# Designing a nanobody against a replicative DNA helicase

How do you hold on to a surface where oily side chains sit right beside charged ones? This site on a replicative DNA helicase from Bacillaceae is mostly helical, and mixes leucines, valines and an isoleucine with acidic and neutral polar groups. A binder has to cover the hydrocarbon without leaving those groups cut off from both water and hydrogen-bond partners.

Every structure and binding effect here was computed, and none was tested experimentally.

The target sequence: MTSKLFNQEAEQAVLGAILVEGSLIHECTLLPMHFSPGSHQLIFQAMRGVGGSRQEVDIVSVTTKLGDLLGQVGGLNYLCDLADTVPTTANFTFYEGSI

The starting nanobody: EVQLVESGGGLVQPGGSLRLSCAASDYLFNIALMGWYRQAPGKGREFVAAILSSGNTIYADSVKGRFTISRDNSKNTVYLQMNSLRAEDTAVYYCAAVKSSDLGETYWGQGTQVTVSS

The two are predicted to dock like this:
Amino acid sequence: MTSKLFNQEAEQAVLGAILVEGSLIHECTLLPMHFSPGSHQLIFQAMRGVGGSRQEVDIVSVTTKLGDLLGQVGGLNYLCDLADTVPTTANFTFYEGSI
Amino acid sequence: EVQLVESGGGLVQPGGSLRLSCAASDYLFNIALMGWYRQAPGKGREFVAAILSSGNTIYADSVKGRFTISRDNSKNTVYLQMNSLRAEDTAVYYCAAVKSSDLGETYWGQGTQVTVSS
């Protein structure tokens, strides 16, 4: 039970960190399947797609990459909430390792 | 189509302040997201801040606490208040918008120059 809650917080921290510092997508070793809920997998897939095209990963580029799928991941409000939960990107490797 | 016109750029000393404006050319009820980017010479375009139609805001880590994005819906205008400016903030600042009716497309302004120099 506790590990489920910790893993979700770690997933949110990873995604939020990438939204505020998009270069982290290139340092991330995770795959979409490492994320538990389908919504997090879709968000991460969009981030990889943007990064693979050498575009900056941010809330605008992720939103446009998701397109019609945006509602399935909780909308712009959820993406904004993810970005707001990350006090610093300095702990990115710790959160990545917890997934 | 949406045209975006930035204004408010200029030359300012380190530690100074500027306020940028971005006005949309037509009357848009459903802009899902508006934001600011910047591009310094020799660098790629960098995300700065965004504001959702809900009023929620997102900031790049490098500008948190110094920049404030806001929106005036009656004017279809978004503002970027830039305080405590540093030399590394020197760039062309671009406005971006995403319409709610077409989330797959980003509209861009032509940019406004901000130069932070003593």

Numbering is sequential along each chain, not an antibody scheme, and all mutations were in the binder.

In the starting model, binder framework residues Y37 and F47 met the target around D58, while L33 in the CDR1 loop lay against target I59, V60 and L76. CDR2 covered the stretch from L76 to A83, and CDR3 reached T64, G67 and L70. This design was the first lead.

1. The complex with I to W at position 58 was likely far looser than with the current lead. The isoleucine had nestled against target I59, C80 and A83. Tryptophan gave no reliable binding pose, perhaps because its double ring was too large for that space.

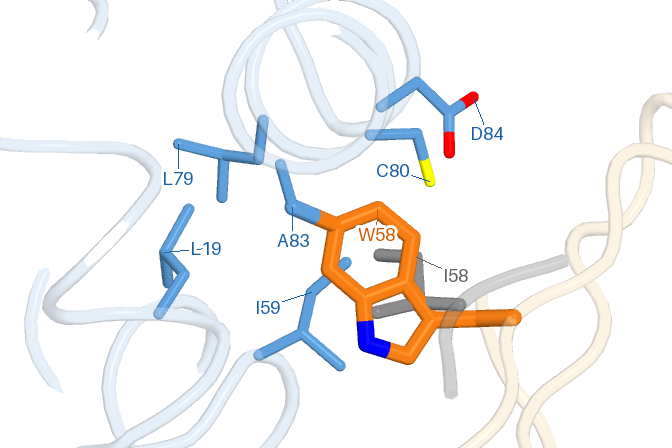
I to W at binder position 58 near target I59, C80 and A83, with the old side chain gray, the new one orange and target residues blue. Each close-up shows one of several predicted models, with close polar atoms joined by dashes; the text goes by what most predictions agree on, which may be fewer bonds.

2. With L to Y at position 52 and T to E at position 106, the variant was probably a much weaker binder. Binder L52 had rested on target L76, and T106 had grazed V60 and T64. No convincing pose emerged. A bulky ring or a charge near hydrocarbon could each explain that.

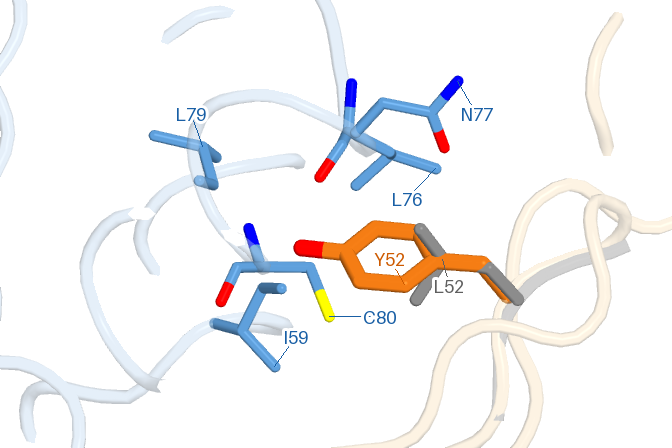
L to Y at position 52, laid onto the earlier pose, near target L76, N77 and C80.

3. Together, G to S at position 104 and T to V at position 106 improved predicted binding, and this variant became the current lead. Position 104 still only brushed target T64, but V106 settled against V60. Swapping a hydroxyl for a methyl plausibly suited that nonpolar neighbor, though neither mutation was tried alone. Elsewhere, binder L52 gained contact with target C80, and N56 a hydrogen bond to N77.

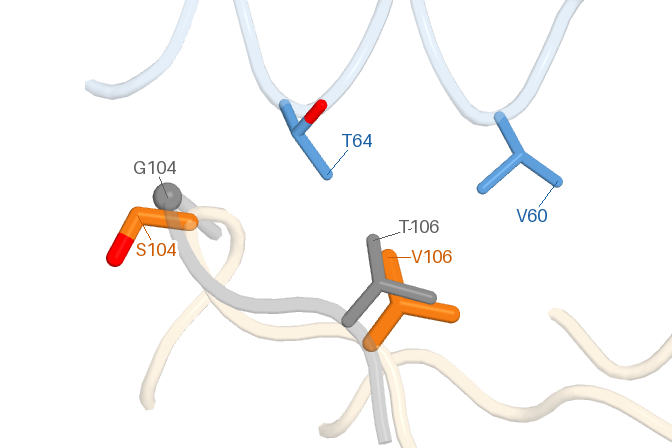
G to S at position 104 and T to V at position 106, beside target V60 and T64.

4. When L to R at position 52 and V to L at position 106 were introduced, predicted binding fell sharply. Binder L52 had lain against target L76, N77 and C80, and V106 against V60. The variant found no dependable pose. Burying arginine's charge may have been costly, but the larger leucine could also have contributed.

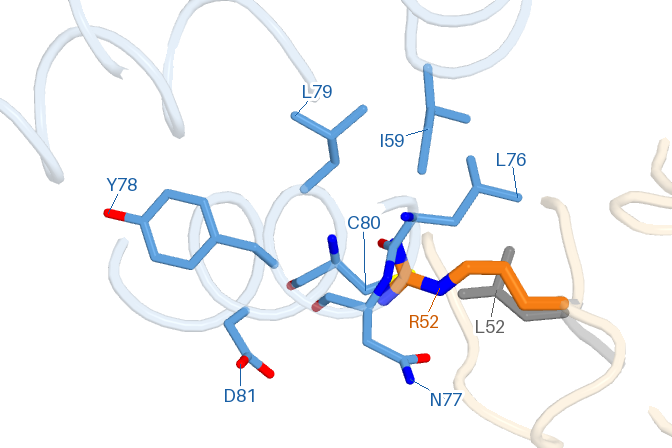
L to R at position 52, laid onto the earlier pose, near target L76, N77 and C80.

5. The interface with L to F at position 103 and S to G at position 104 was likely worse than the current lead's. Phenylalanine kept leucine's contact with target L70 and added T63, while position 104 still skimmed T64. However, binder N56 lost its hydrogen bond to N77. Either mutation might have shifted the fit.

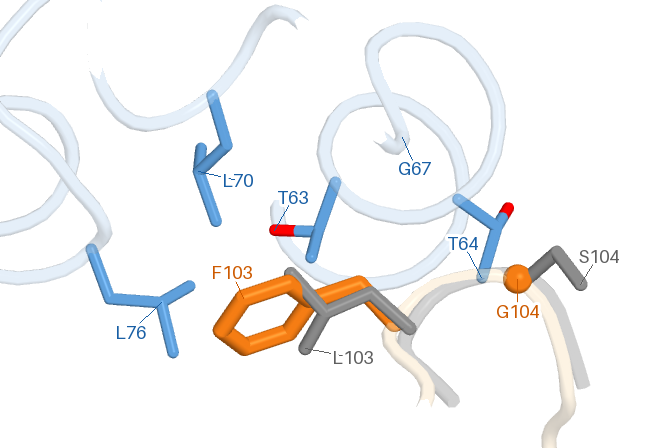
L to F at position 103 and S to G at position 104, near target T63, T64 and L70.

6. The variant with N to T at position 56 behaved as a poorer binder in the model. Threonine still touched target C80, but the hydrogen bonds to N77 from both this position and binder S54 disappeared. Its branch close to the backbone may have disturbed the loop.

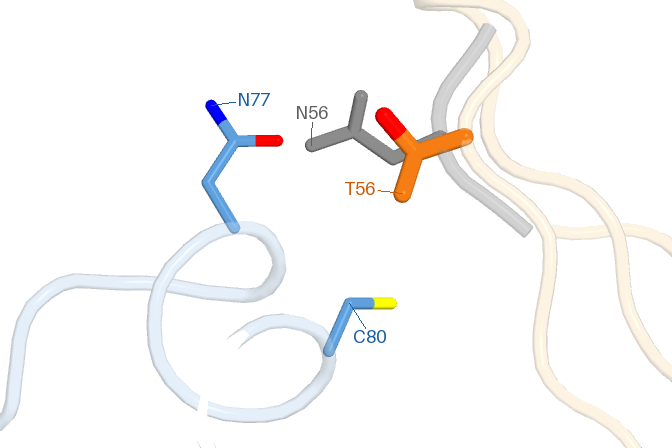
N to T at position 56, beside target N77 and C80.

7. With I to Y at position 58, the complex was likely far looser. Tyrosine hydrogen-bonded to the backbone of target L19 and V20, but gave up isoleucine's contact with C80, and binder D61 came away from target T89. As with tryptophan, a large ring seemed to fit poorly, and new hydrogen bonds did not compensate.

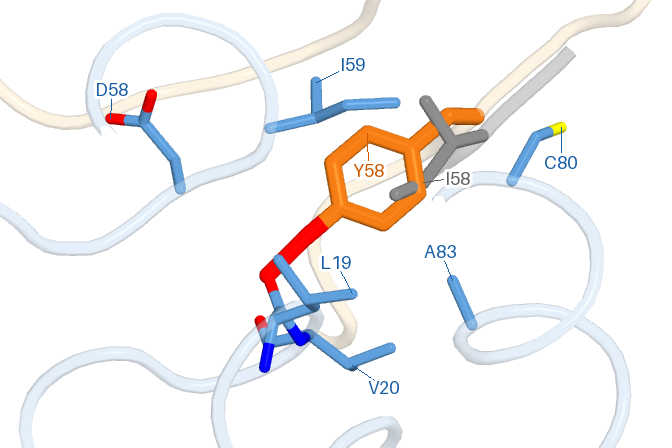
I to Y at position 58, among target L19, V20, I59, C80 and A83.

8. Against the current lead, the variant with N to S at position 56 and I to L at position 58 was probably weaker. Serine lost the hydrogen bond to target N77 and hardly reached C80. Leucine kept I59 and A83 but let go of V20 and C80, while binder D61 lost T89. The two mutations' effects could not be separated here.

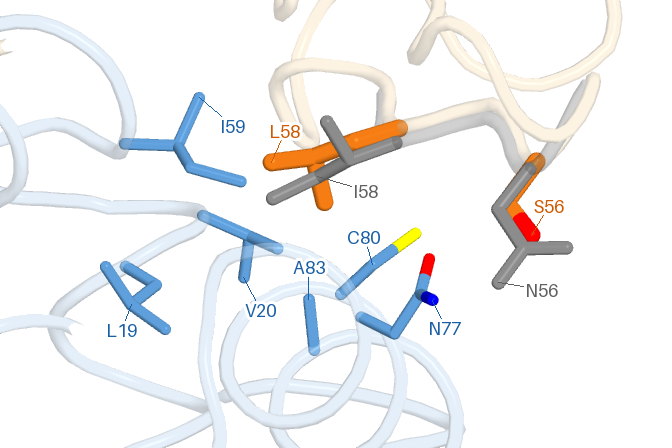
N to S at position 56 and I to L at position 58, near target V20, I59, N77, C80 and A83.

9. Combining L to F at position 52 with S to E at position 54 greatly reduced predicted binding. Glutamate preserved the hydrogen bond to target N77. Phenylalanine traded N77 for I59, which binder L33 no longer touched. The ring may have crowded its neighbor, although the added charge could also have mattered.

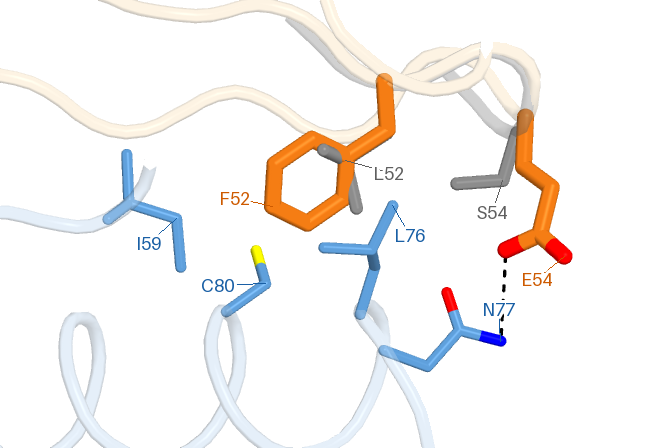
L to F at position 52 and S to E at position 54, near target I59, L76, N77 and C80.

10. When Y to G at position 59 was introduced, predicted binding improved, making this the current lead. Both residues only grazed target V20, so the contacts did not explain the gain. Glycine's flexibility may have helped neighboring binder I58 settle.

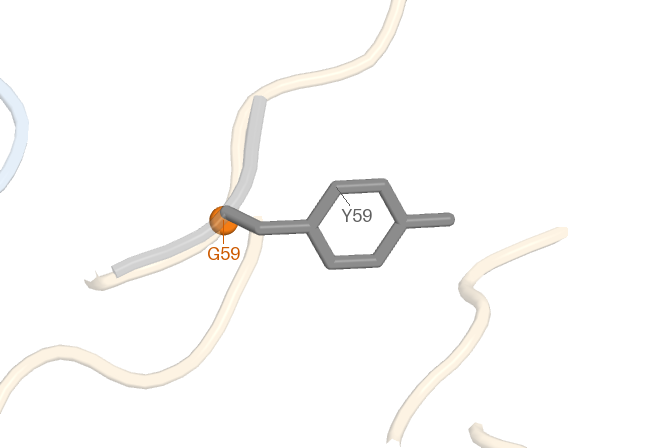
Y to G at position 59, with no target residue close enough to draw.

11. The interface with N to Y at position 56 was likely much worse. Tyrosine kept target C80 but lost the hydrogen bond to N77. Binder L52 also left N77, while V106 picked up T64, suggesting that the ring nudged the whole binder.

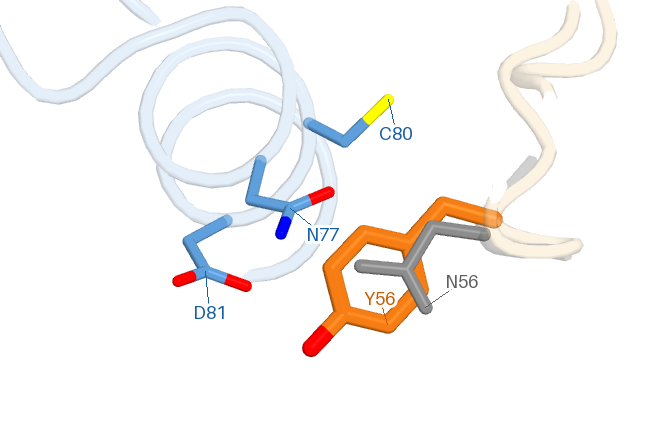
N to Y at position 56, near target N77, C80 and D81.

12. The variant with L to T at position 103 was modeled as a poorer binder. Threonine still touched target L70, but binder L52 lost C80. A shorter, more polar side chain may have been a weaker partner for the target's leucine.

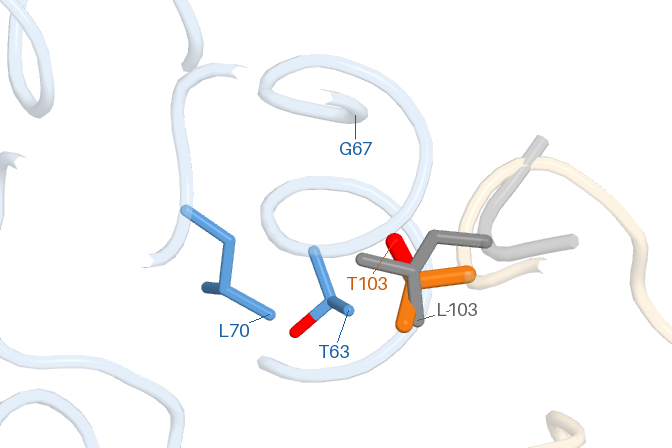
L to T at position 103, near target T63, G67 and L70.

13. With L to R at position 52 and L to Y at position 103, the complex was likely far looser. These leucines had covered the target's L76 patch and L70, respectively, and no credible pose remained. Both variants carrying R52 ended this way, which cast suspicion on the arginine without isolating it.

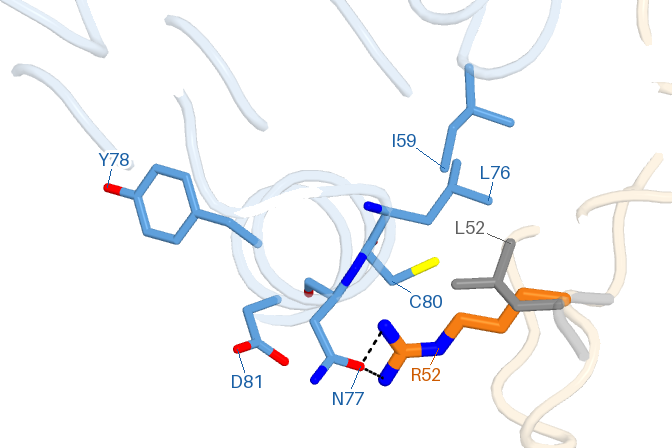
L to R at position 52, near target L76, N77 and C80.

14. With N to A at position 56, the variant was probably about as good as the current lead, which was retained. Alanine kept target C80 but could not hydrogen-bond to N77, while binder D61 gained a hydrogen bond to T89. Asparagine's bond was apparently dispensable or offset.

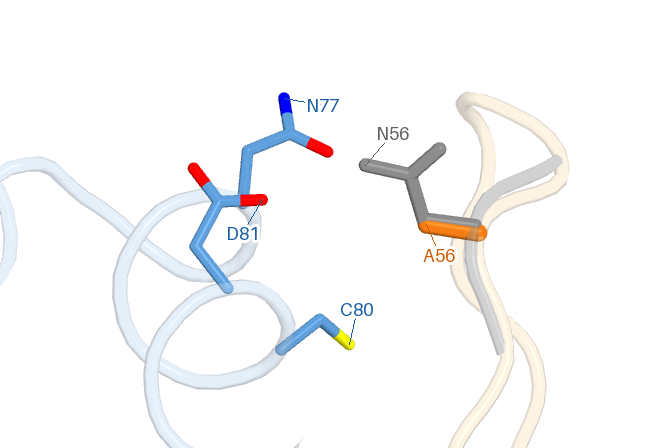
N to A at position 56, near target N77, C80 and D81.

15. Changing N to S at position 56 did essentially nothing to predicted binding, and the lead stayed. Serine also kept target C80 without bonding to N77. This pointed toward L58 as the problem in variant 8, though that was built on an earlier lead.

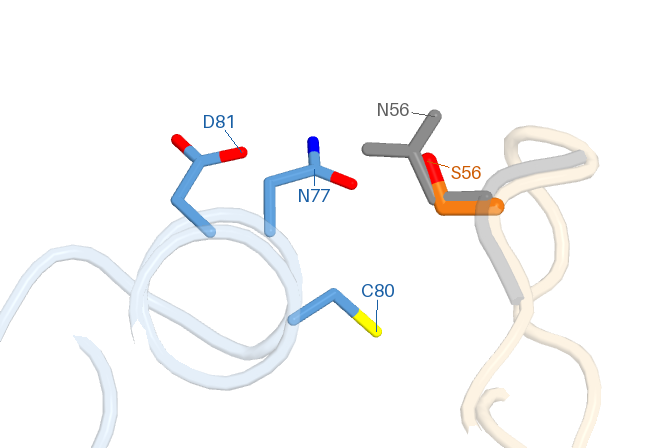
N to S at position 56, near target N77, C80 and D81.

16. When L to P at position 28 and S to E at position 100 were introduced, predicted binding improved, giving a new lead. Neither position contacted the target consistently, before or after. Proline might have stiffened CDR1, but the cause and each mutation's share remained unclear.

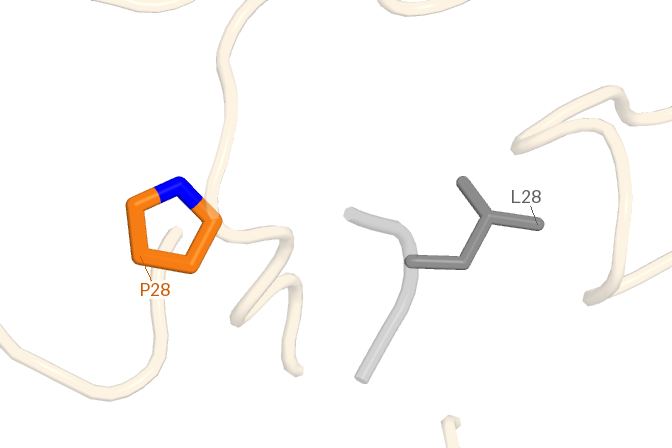
L to P at position 28, with the old binder laid onto the new pose and no target residue close enough to draw.

17. The interface with L to Y at position 52 and S to R at position 54 was likely much worse. Tyrosine, like phenylalanine, traded target N77 for I59, and arginine lost serine's hydrogen bond to N77. Binder N56 also lost N77 and I58 lost C80, although K64 gained a hydrogen bond to the backbone of target V86. The two larger side chains probably unseated CDR2.

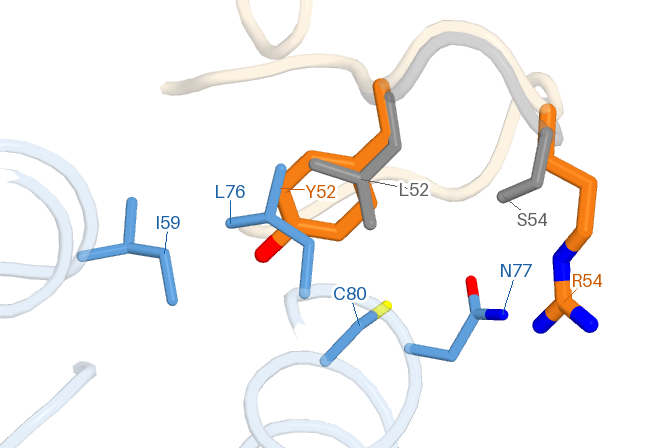
L to Y at position 52 and S to R at position 54, near target I59, L76, N77 and C80.

Variant 16 was the best overall, with a confidently modeled interface and far better predicted binding than the start. It carried L to P at position 28, Y to G at 59, S to E at 100, G to S at 104 and T to V at 106.

The final sequence: EVQLVESGGGLVQPGGSLRLSCAASDYPFNIALMGWYRQAPGKGREFVAAILSSGNTIGADSVKGRFTISRDNSKNTVYLQMNSLRAEDTAVYYCAAVKESDLSEVYWGQGTQVTVSS

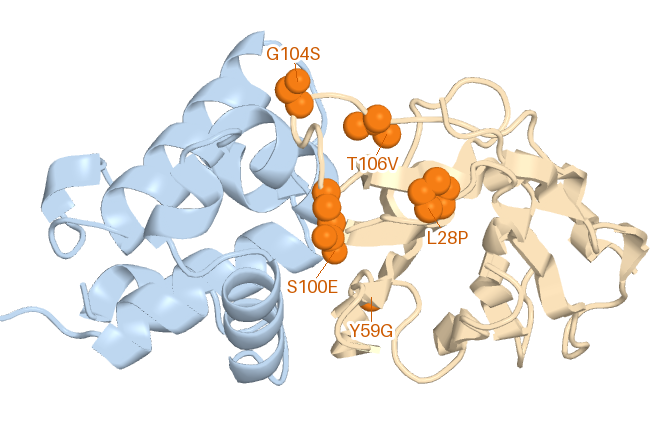
The final complex, with the target pale blue, the binder pale orange and side chains that differ from the start as orange spheres.

So what does this target want? The predictions favored aliphatic side chains at the core: binder L33 on target I59, V60 and L76, L52 on L76, N77 and C80, and I58 on V20, I59, C80 and A83. In CDR3, they favored L103 against target L70 and, as part of a pair with S104, V106 against V60.

Hydrogen bonds completed the modeled interface. Binder S54 bonded to target N77, Y37 to D58, F47 through a backbone bond to E56, and D61 to V20 and T89, despite the like charge of nearby E21. Those last three binder positions were never varied, nor was L33. Position 56 did best with a small, compact side chain on target C80, with N, A and S about equal.

The predictions disfavored large rings at binder positions 56 and 58, and threonine at 56 and 103. Every variant with a ring or arginine at 52, or a long charged residue at 54, also fared much worse, though always alongside a second mutation. Overall, the models favored preserving the snug fit of CDR2 over adding bulk to reach new contacts.